Tuning a minibinder against a DUF5655 domain-containing protein

One arginine on a helix of this target, a DUF5655 domain-containing protein, keeps unusually mixed company. The starting 66-residue minibinder meets it with an aspartate, an isoleucine and arginines of its own, all from helix 1, while the binder's helix 3 lies across the target's strands.

Target: MADQLKEFLNGKTEYTLSLFRFFIDELNTLGMFEVKATKTMIALQSTVKFAYVTHLGKNFIHIVLPFNQPFDNQLCFSKIANVPGTNQFNHHLRIYNAEDFNDEVMYFLKLAYEGNYHA

Starting binder: SPPFESLSPPGQIARLREYIDEARERSRALGPAAKEAAEAPNDPDTPEGKKRQAELEREIFLLRPQ

This is the structural model for those sequences.
């Protein structure tokens, strides 16, 4: 686990690592959570795995929120992808700066954290 | 030291903050080499990018019960 976390963070820009730190601090205002890592992503877990950090880019972080229904027509989501054969809808968003953690994004992070729409 | 997985949620969050700060310091010291490693994934409009996207969606699904 620790080695996978360190590898995920290795070689990333200082800007994006600072943004990721800010993201973790913002999530922590929702409550406590566990951190799980794979070779490819970080999963964040309340009672459910509510959020996935899939990429630390040059100047953004890429986040996926899995819900059991699509929340269409939300400005914050760049893509909603159904997992074929399931009721899981992966909601993709990118955060480029601290201001992108706006009321809409925080609403959906809280919704994911609470687990009521977890697939 | 105790395994990361055995830490309480506050302990895991605190340790993750430490790892992030260590990575930030390393990134500051390395300069341009760190910037290259932060490039975006494959272009989603190519067959390779579409395949990677489908794999990512499936990985998230498979992690859910763990």
């Amino acid at each position: 686990m620790a080695d996978q976390l360190k590898e995920f963070l290795n070689g990333k820009t200082e800007y994006t690592l600072s943004l990721f730190r800010f993201f973790i601090d913002e999530l922590n205002t929702l409550g406590m959570f566990e951190v799980k890592a794979t070779k490819t992503m970080i999963a964040l877990q309340s009672t459910v795995k509510f959020a996935y950090v899939t990429h630390l880019g040059k100047n953004f972080i890429h986040i996926v929120l899995p819900f059991n229904q699509p929340f269409d027509n939300q400005l914050c989501f760049s893509k909603i992808a159904n997992v074929p054969g399931t009721n899981q809808f992966n909601h993709h968003l990118r955060i480029y700066n601290a201001e992108d953690f706006n009321d809409e994004v925080m609403y959906f992070l809280k919704l994911a954290y609470e687990g009521n729409y977890h697939a | 030291s105790p395994p990361f997985e055995s830490l309480s949620p506050p302990g895991q969050i605190a340790r993750l903050r430490e790892y992030i700060d260590e990575a930030r310091e390393r990134s500051r010291a390395l300069g341009p080499a760190a910037k290259e490693a932060a490039e975006a994934p494959n272009d989603p409009d190519t067959p390779e990018g579409k395949k990677r996207q489908a794999e990512l969606e499936r990985e998230i699904f498979l992690l859910r019960p763990q």

All structures and binding effects here are computed rather than measured, so they may be mistaken. Each step edits the running best binder, initially the starting design.

Step 1. Is the E57K variant predicted to bind less well than the running best?

Result: No, about as well. On helix 3, E57 forms a salt bridge with target K79 and hydrogen bonds with N90 and H92. Lysine holds no steady contact, and binder I60 loses its packing too. New contacts elsewhere, including binder N42 against target H55, may compensate. The edit is dropped.

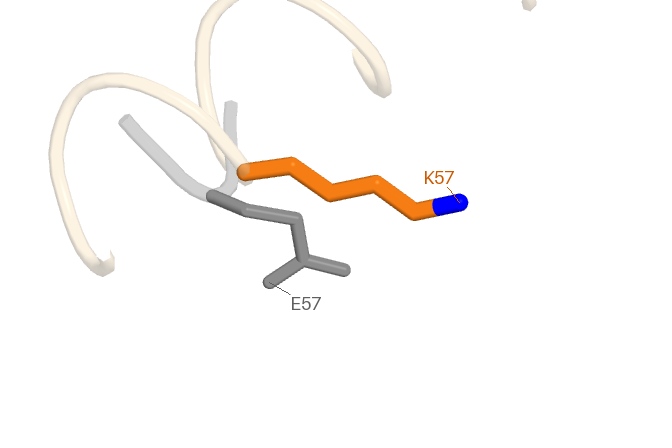
E57K, with the old binder laid onto the new pose, the old side chain gray and the new orange; target residues, otherwise blue, are too distant to draw. These views use one predicted model apiece and draw its polar contacts as dashes; the description keeps to bonds found in a majority of the models.

Step 2. Good or bad for predicted binding: R17A with L56D?

Result: Neither. Alanine on helix 1 gives up a salt bridge to target D25 and a hydrogen bond to N28, but removes a positive charge beside target R21, perhaps an even trade. Binder D56 still touches target T54 and adds M41. Neither edit is kept.

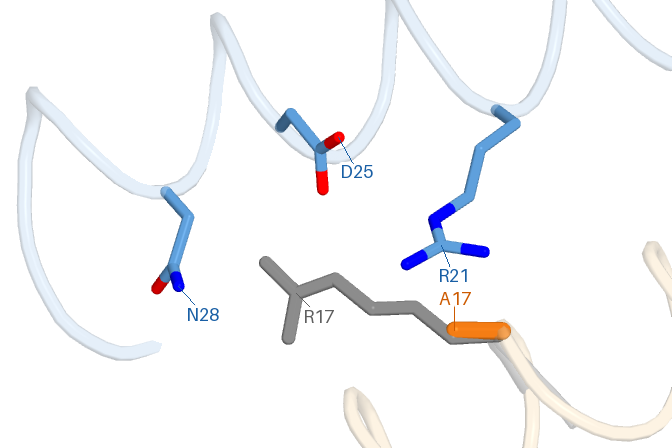
R17A beside target R21, D25 and N28.

Step 3. What do A34S and A37W do to the modelled affinity?

Result: Nothing meaningful. Both sit on helix 2. Serine finds no lasting partner, while tryptophan reaches target G11, a loop residue with no side chain to offer a large ring. The running best stands.

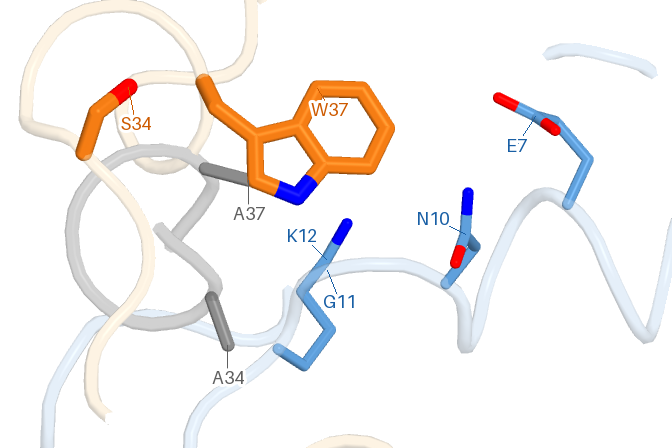
A34S and A37W near target E7, N10, G11 and K12.

Step 4. Would E57S hurt how this binder sticks?

Result: No, no real effect is predicted. The short serine keeps a hydrogen bond to target N90 but loses K79, A81 and H92, again suggesting that the salt bridge is dispensable. E57 stays.

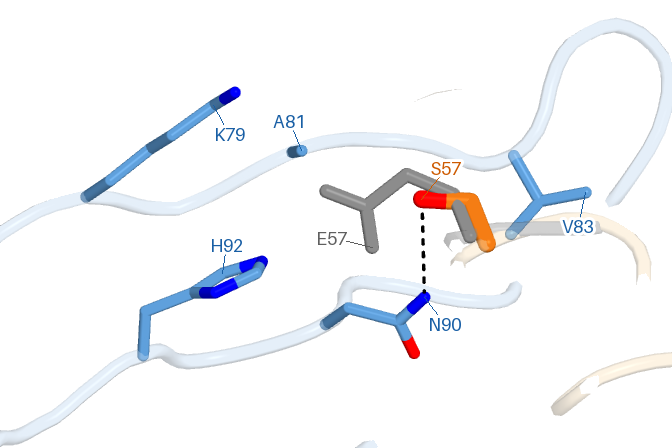
E57S with target K79, A81, V83, N90 and H92.

Step 5. Is the variant with E57T and F61V expected to keep, gain or lose binding?

Result: It is expected to keep it. Threonine sheds glutamate's contacts, and valine reaches only target V83, where phenylalanine also covers T86 and Q88. Added packing elsewhere, such as binder E39 against target K58, may offset this. Both edits are set aside.

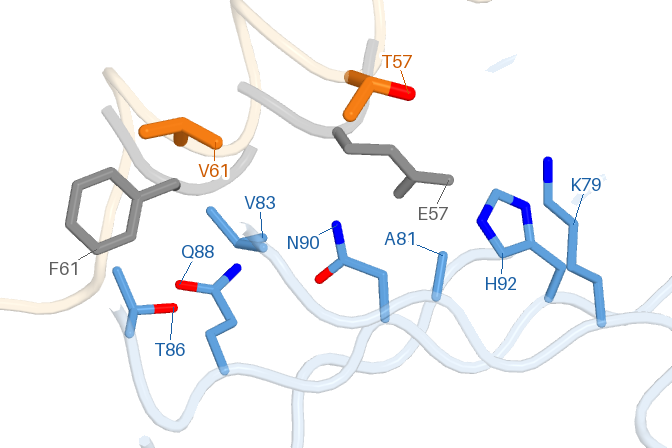
E57T and F61V among target K79, V83, T86, Q88, N90 and H92.

Step 6. Does the F61H variant bind less well in the prediction?

Result: No, just as well. Histidine, another flat ring, covers the same target V83, T86 and Q88. Its added hydrogen bond to Q88 brings no evident benefit, possibly because it only replaces bonds to water. F61 stays.

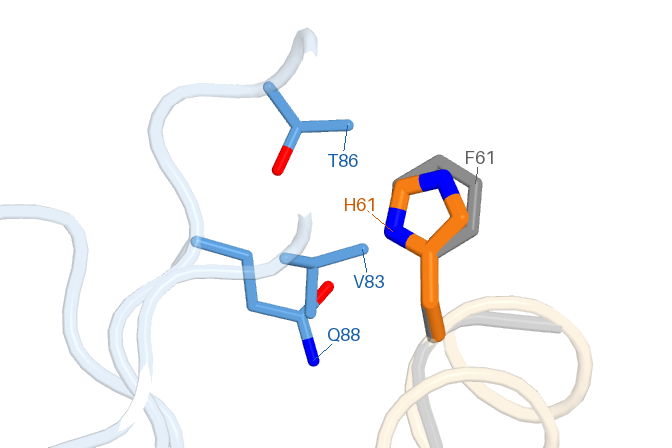
F61H against target V83, T86 and Q88.

Step 7. Is D21H good or bad for computed binding?

Result: Neither good nor bad. Helix 1 loses its salt bridge to target R21, and histidine makes no stable replacement. However, binder R24 no longer sits close to that arginine, which may ease repulsion. The edit is not kept.

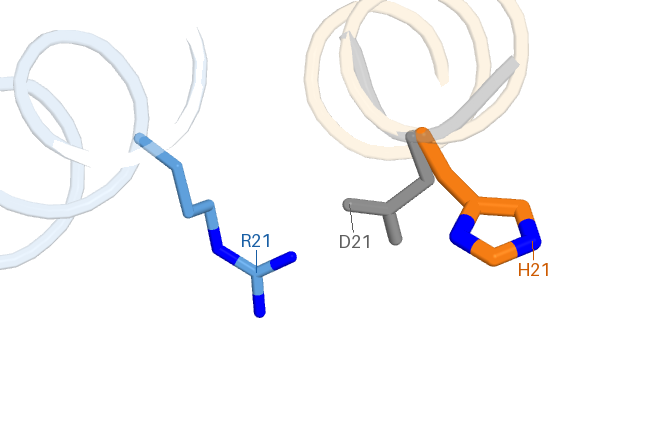
Binder edit D21H beside target R21.

Step 8. What does K35V do to the predicted affinity?

Result: Raises it. The lysine on helix 2 only grazes target T13, whereas valine rests against both K12 and T13. Binder E39 also gains packing and a salt bridge with target K12. A compact, uncharged side chain plausibly suits this lysine-bearing loop better than another positive charge. This variant becomes the running best.

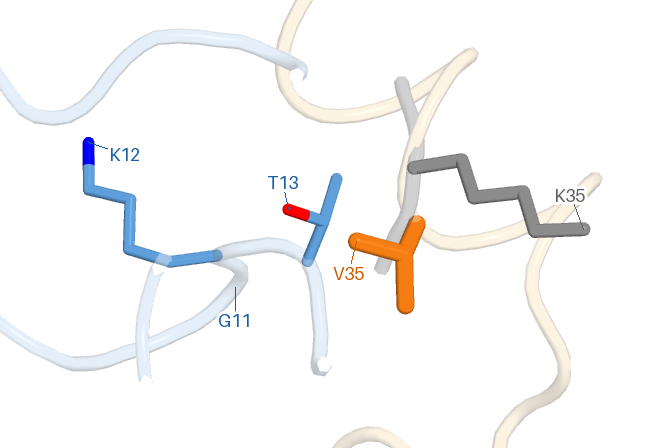
K35V beside target G11, K12 and T13.

Step 9. Would E36T weaken the binder's hold?

Result: No, little change is expected. E36 on helix 2 merely brushes target K58, and threonine has no steady partner, so there seems little to lose. The running best stands.

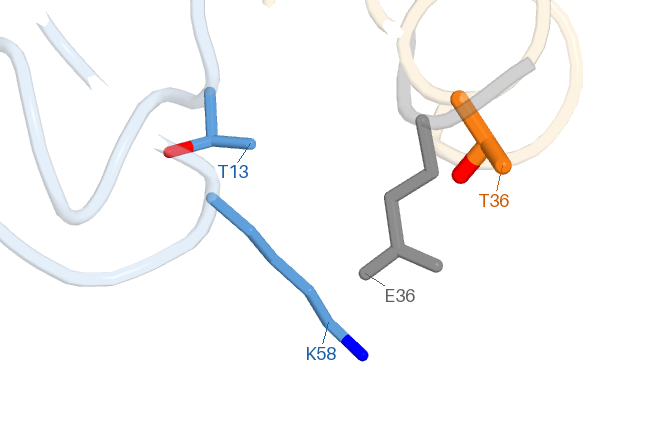
E36T near target T13 and K58.

Step 10. Should we expect E36S to keep, gain or lose binding?

Result: It is predicted to keep it. Serine, like threonine, makes no lasting target contact. Binder N42 gains a backbone hydrogen bond to target H55, while binder E39 loses its packing against target K12. E36 stays.

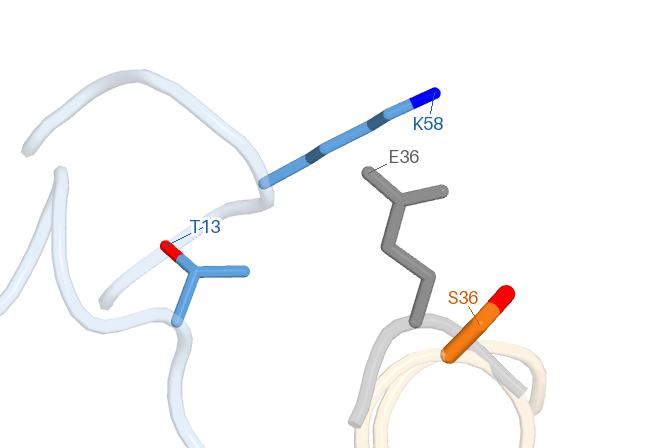
E36S near target T13 and K58.

Step 11. Is the P9F variant modelled to bind less well than the running best?

Result: No, about equally well. At the start of helix 1, proline touches target F33, and phenylalanine spreads across M32, F33 and E34. Binder Q12 and I13 lose their contacts with target E34 and M32, respectively, so the ring may simply take over its neighbours' work. It is not carried forward.

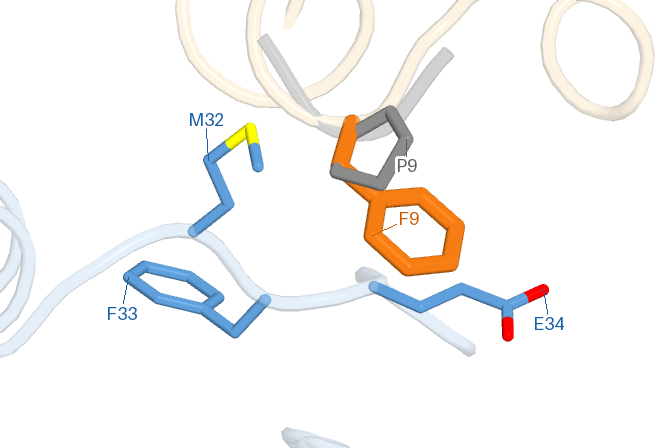
P9F against target M32, F33 and E34.

Step 12. Good or bad for predicted binding: R64H?

Result: Neither. In the binder's tail, arginine contacts target Q88, H118 and A119. Histidine leaves A119, lies against Y52 and P66, and hydrogen bonds to Y52, H118 and the K49 backbone. The richer contacts do not explain the flat outcome. R64 stays.

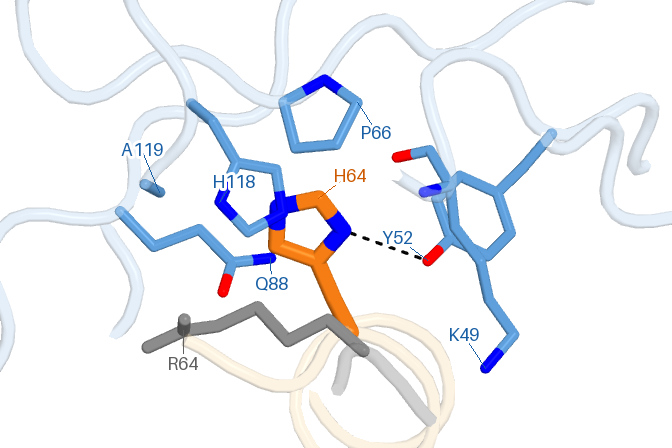
R64H among target K49, Y52, P66, Q88, H118 and A119.

Step 13. What does E39L do to the computed affinity?

Result: Raises it. Glutamate on helix 2 touches target G11 and forms a salt bridge with K12. Leucine gives up the bridge and nestles against target K12 and K58, while binder A38 picks up target G11. Lysines have long hydrocarbon stems, which probably make good partners for leucine. E39L joins K35V in the running best.

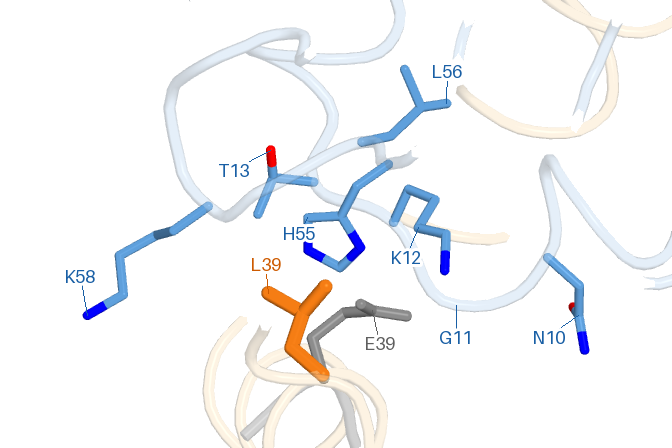
E39L with target G11, K12, T13, H55 and K58.

Step 14. Would E57D with R64Q hurt how the binder sticks?

Result: No, the pair is predicted to help. The shorter aspartate loses the salt bridge to target K79, but keeps the hydrogen bonds to N90 and H92 and now packs against N90. Glutamine trades target A119 for hydrogen bonds to Y52 and H118 and packing against Y52 and P66. Shorter polar side chains may fit these strands more closely, though neither edit is tested alone. Both enter the running best.

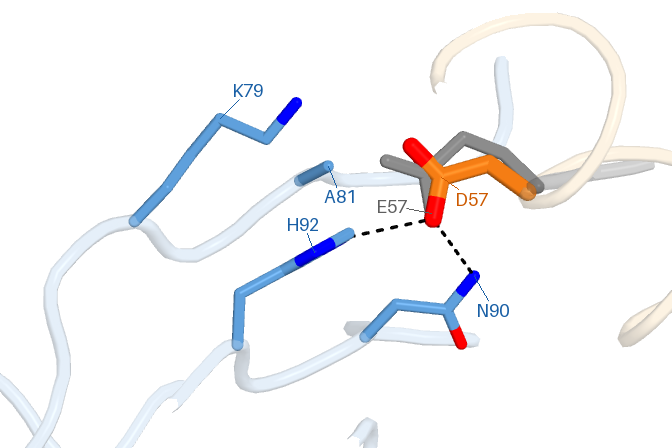
E57D with target K79, A81, N90 and H92.

Step 15. Is the variant with V35Q and F61H expected to keep, gain or lose binding?

Result: It is expected to lose binding. Glutamine keeps target T13 and bonds to the E14 backbone, but loses valine's packing against K12. Histidine makes the same contacts as in step 6. Its neutral showing there points toward V35Q as the cause, although the binder has changed since. Neither edit is kept.

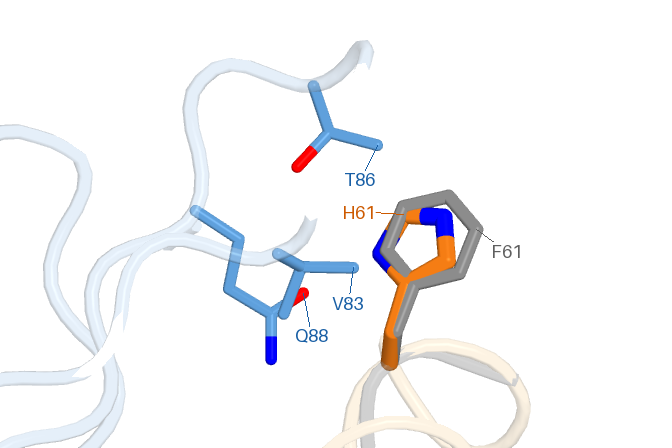
F61H beside target V83, T86 and Q88.

Step 16. Is the R24M variant predicted to bind less well than the running best?

Result: No, just as well. Methionine on helix 1 keeps contact with target L17, swaps a hydrogen bond to S18 for packing, and removes a like charge near R21. These effects may cancel, and R24 stays.

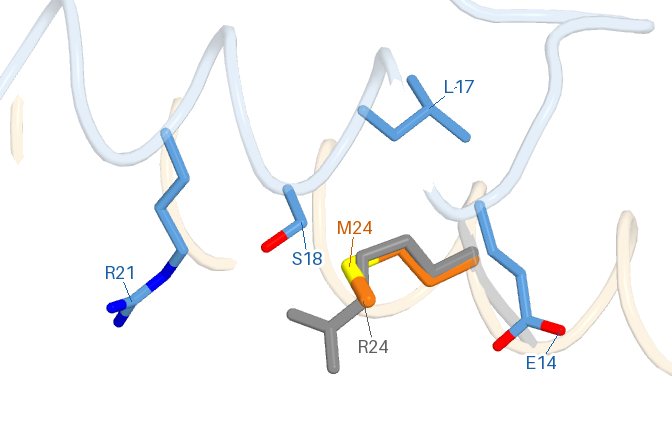
R24M among target E14, L17, S18 and R21.

The overall best design carries K35V, E39L, E57D and R64Q. It is predicted to bind far better than the start, with a confidently modelled interface.

Final binder: SPPFESLSPPGQIARLREYIDEARERSRALGPAAVEAALAPNDPDTPEGKKRQAELDREIFLLQPQ

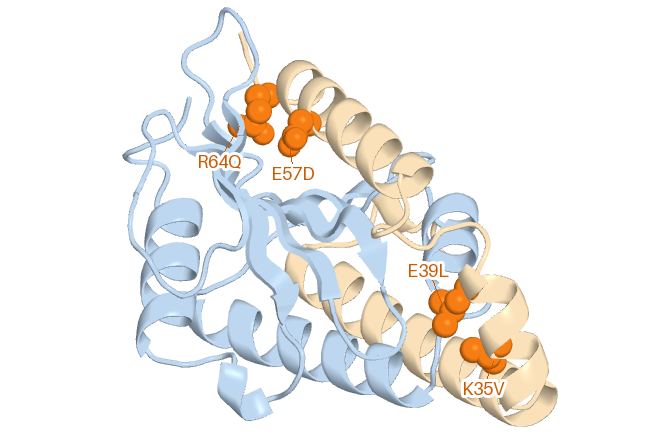
The whole final complex, with the target pale blue, the binder pale orange and side chains that differ from the start as orange spheres.

The predictions favor a binder that covers the target's helices, its strands and the loop around its K12. Binder F4, I13, L16, Y19 and I20 supply largely nonpolar packing on the helical side, while I60 and L63 cover target Y52. These positions go unedited, so their importance is inferred from contacts alone.

The clearest preference is for aliphatic side chains on helix 2: valine at 35 against target K12 and T13, and leucine at 39 against target K12 and K58. On the strands, the predictions favor binder D57 and Q64 together, hydrogen bonding to target N90 and H92, and to Y52 and H118, respectively. They argue against lysine and probably glutamine at 35, and against glutamate at 39, even when it forms a salt bridge. Extra aromatic bulk at binder positions 9 and 37 brings no predicted gain in the variants tried.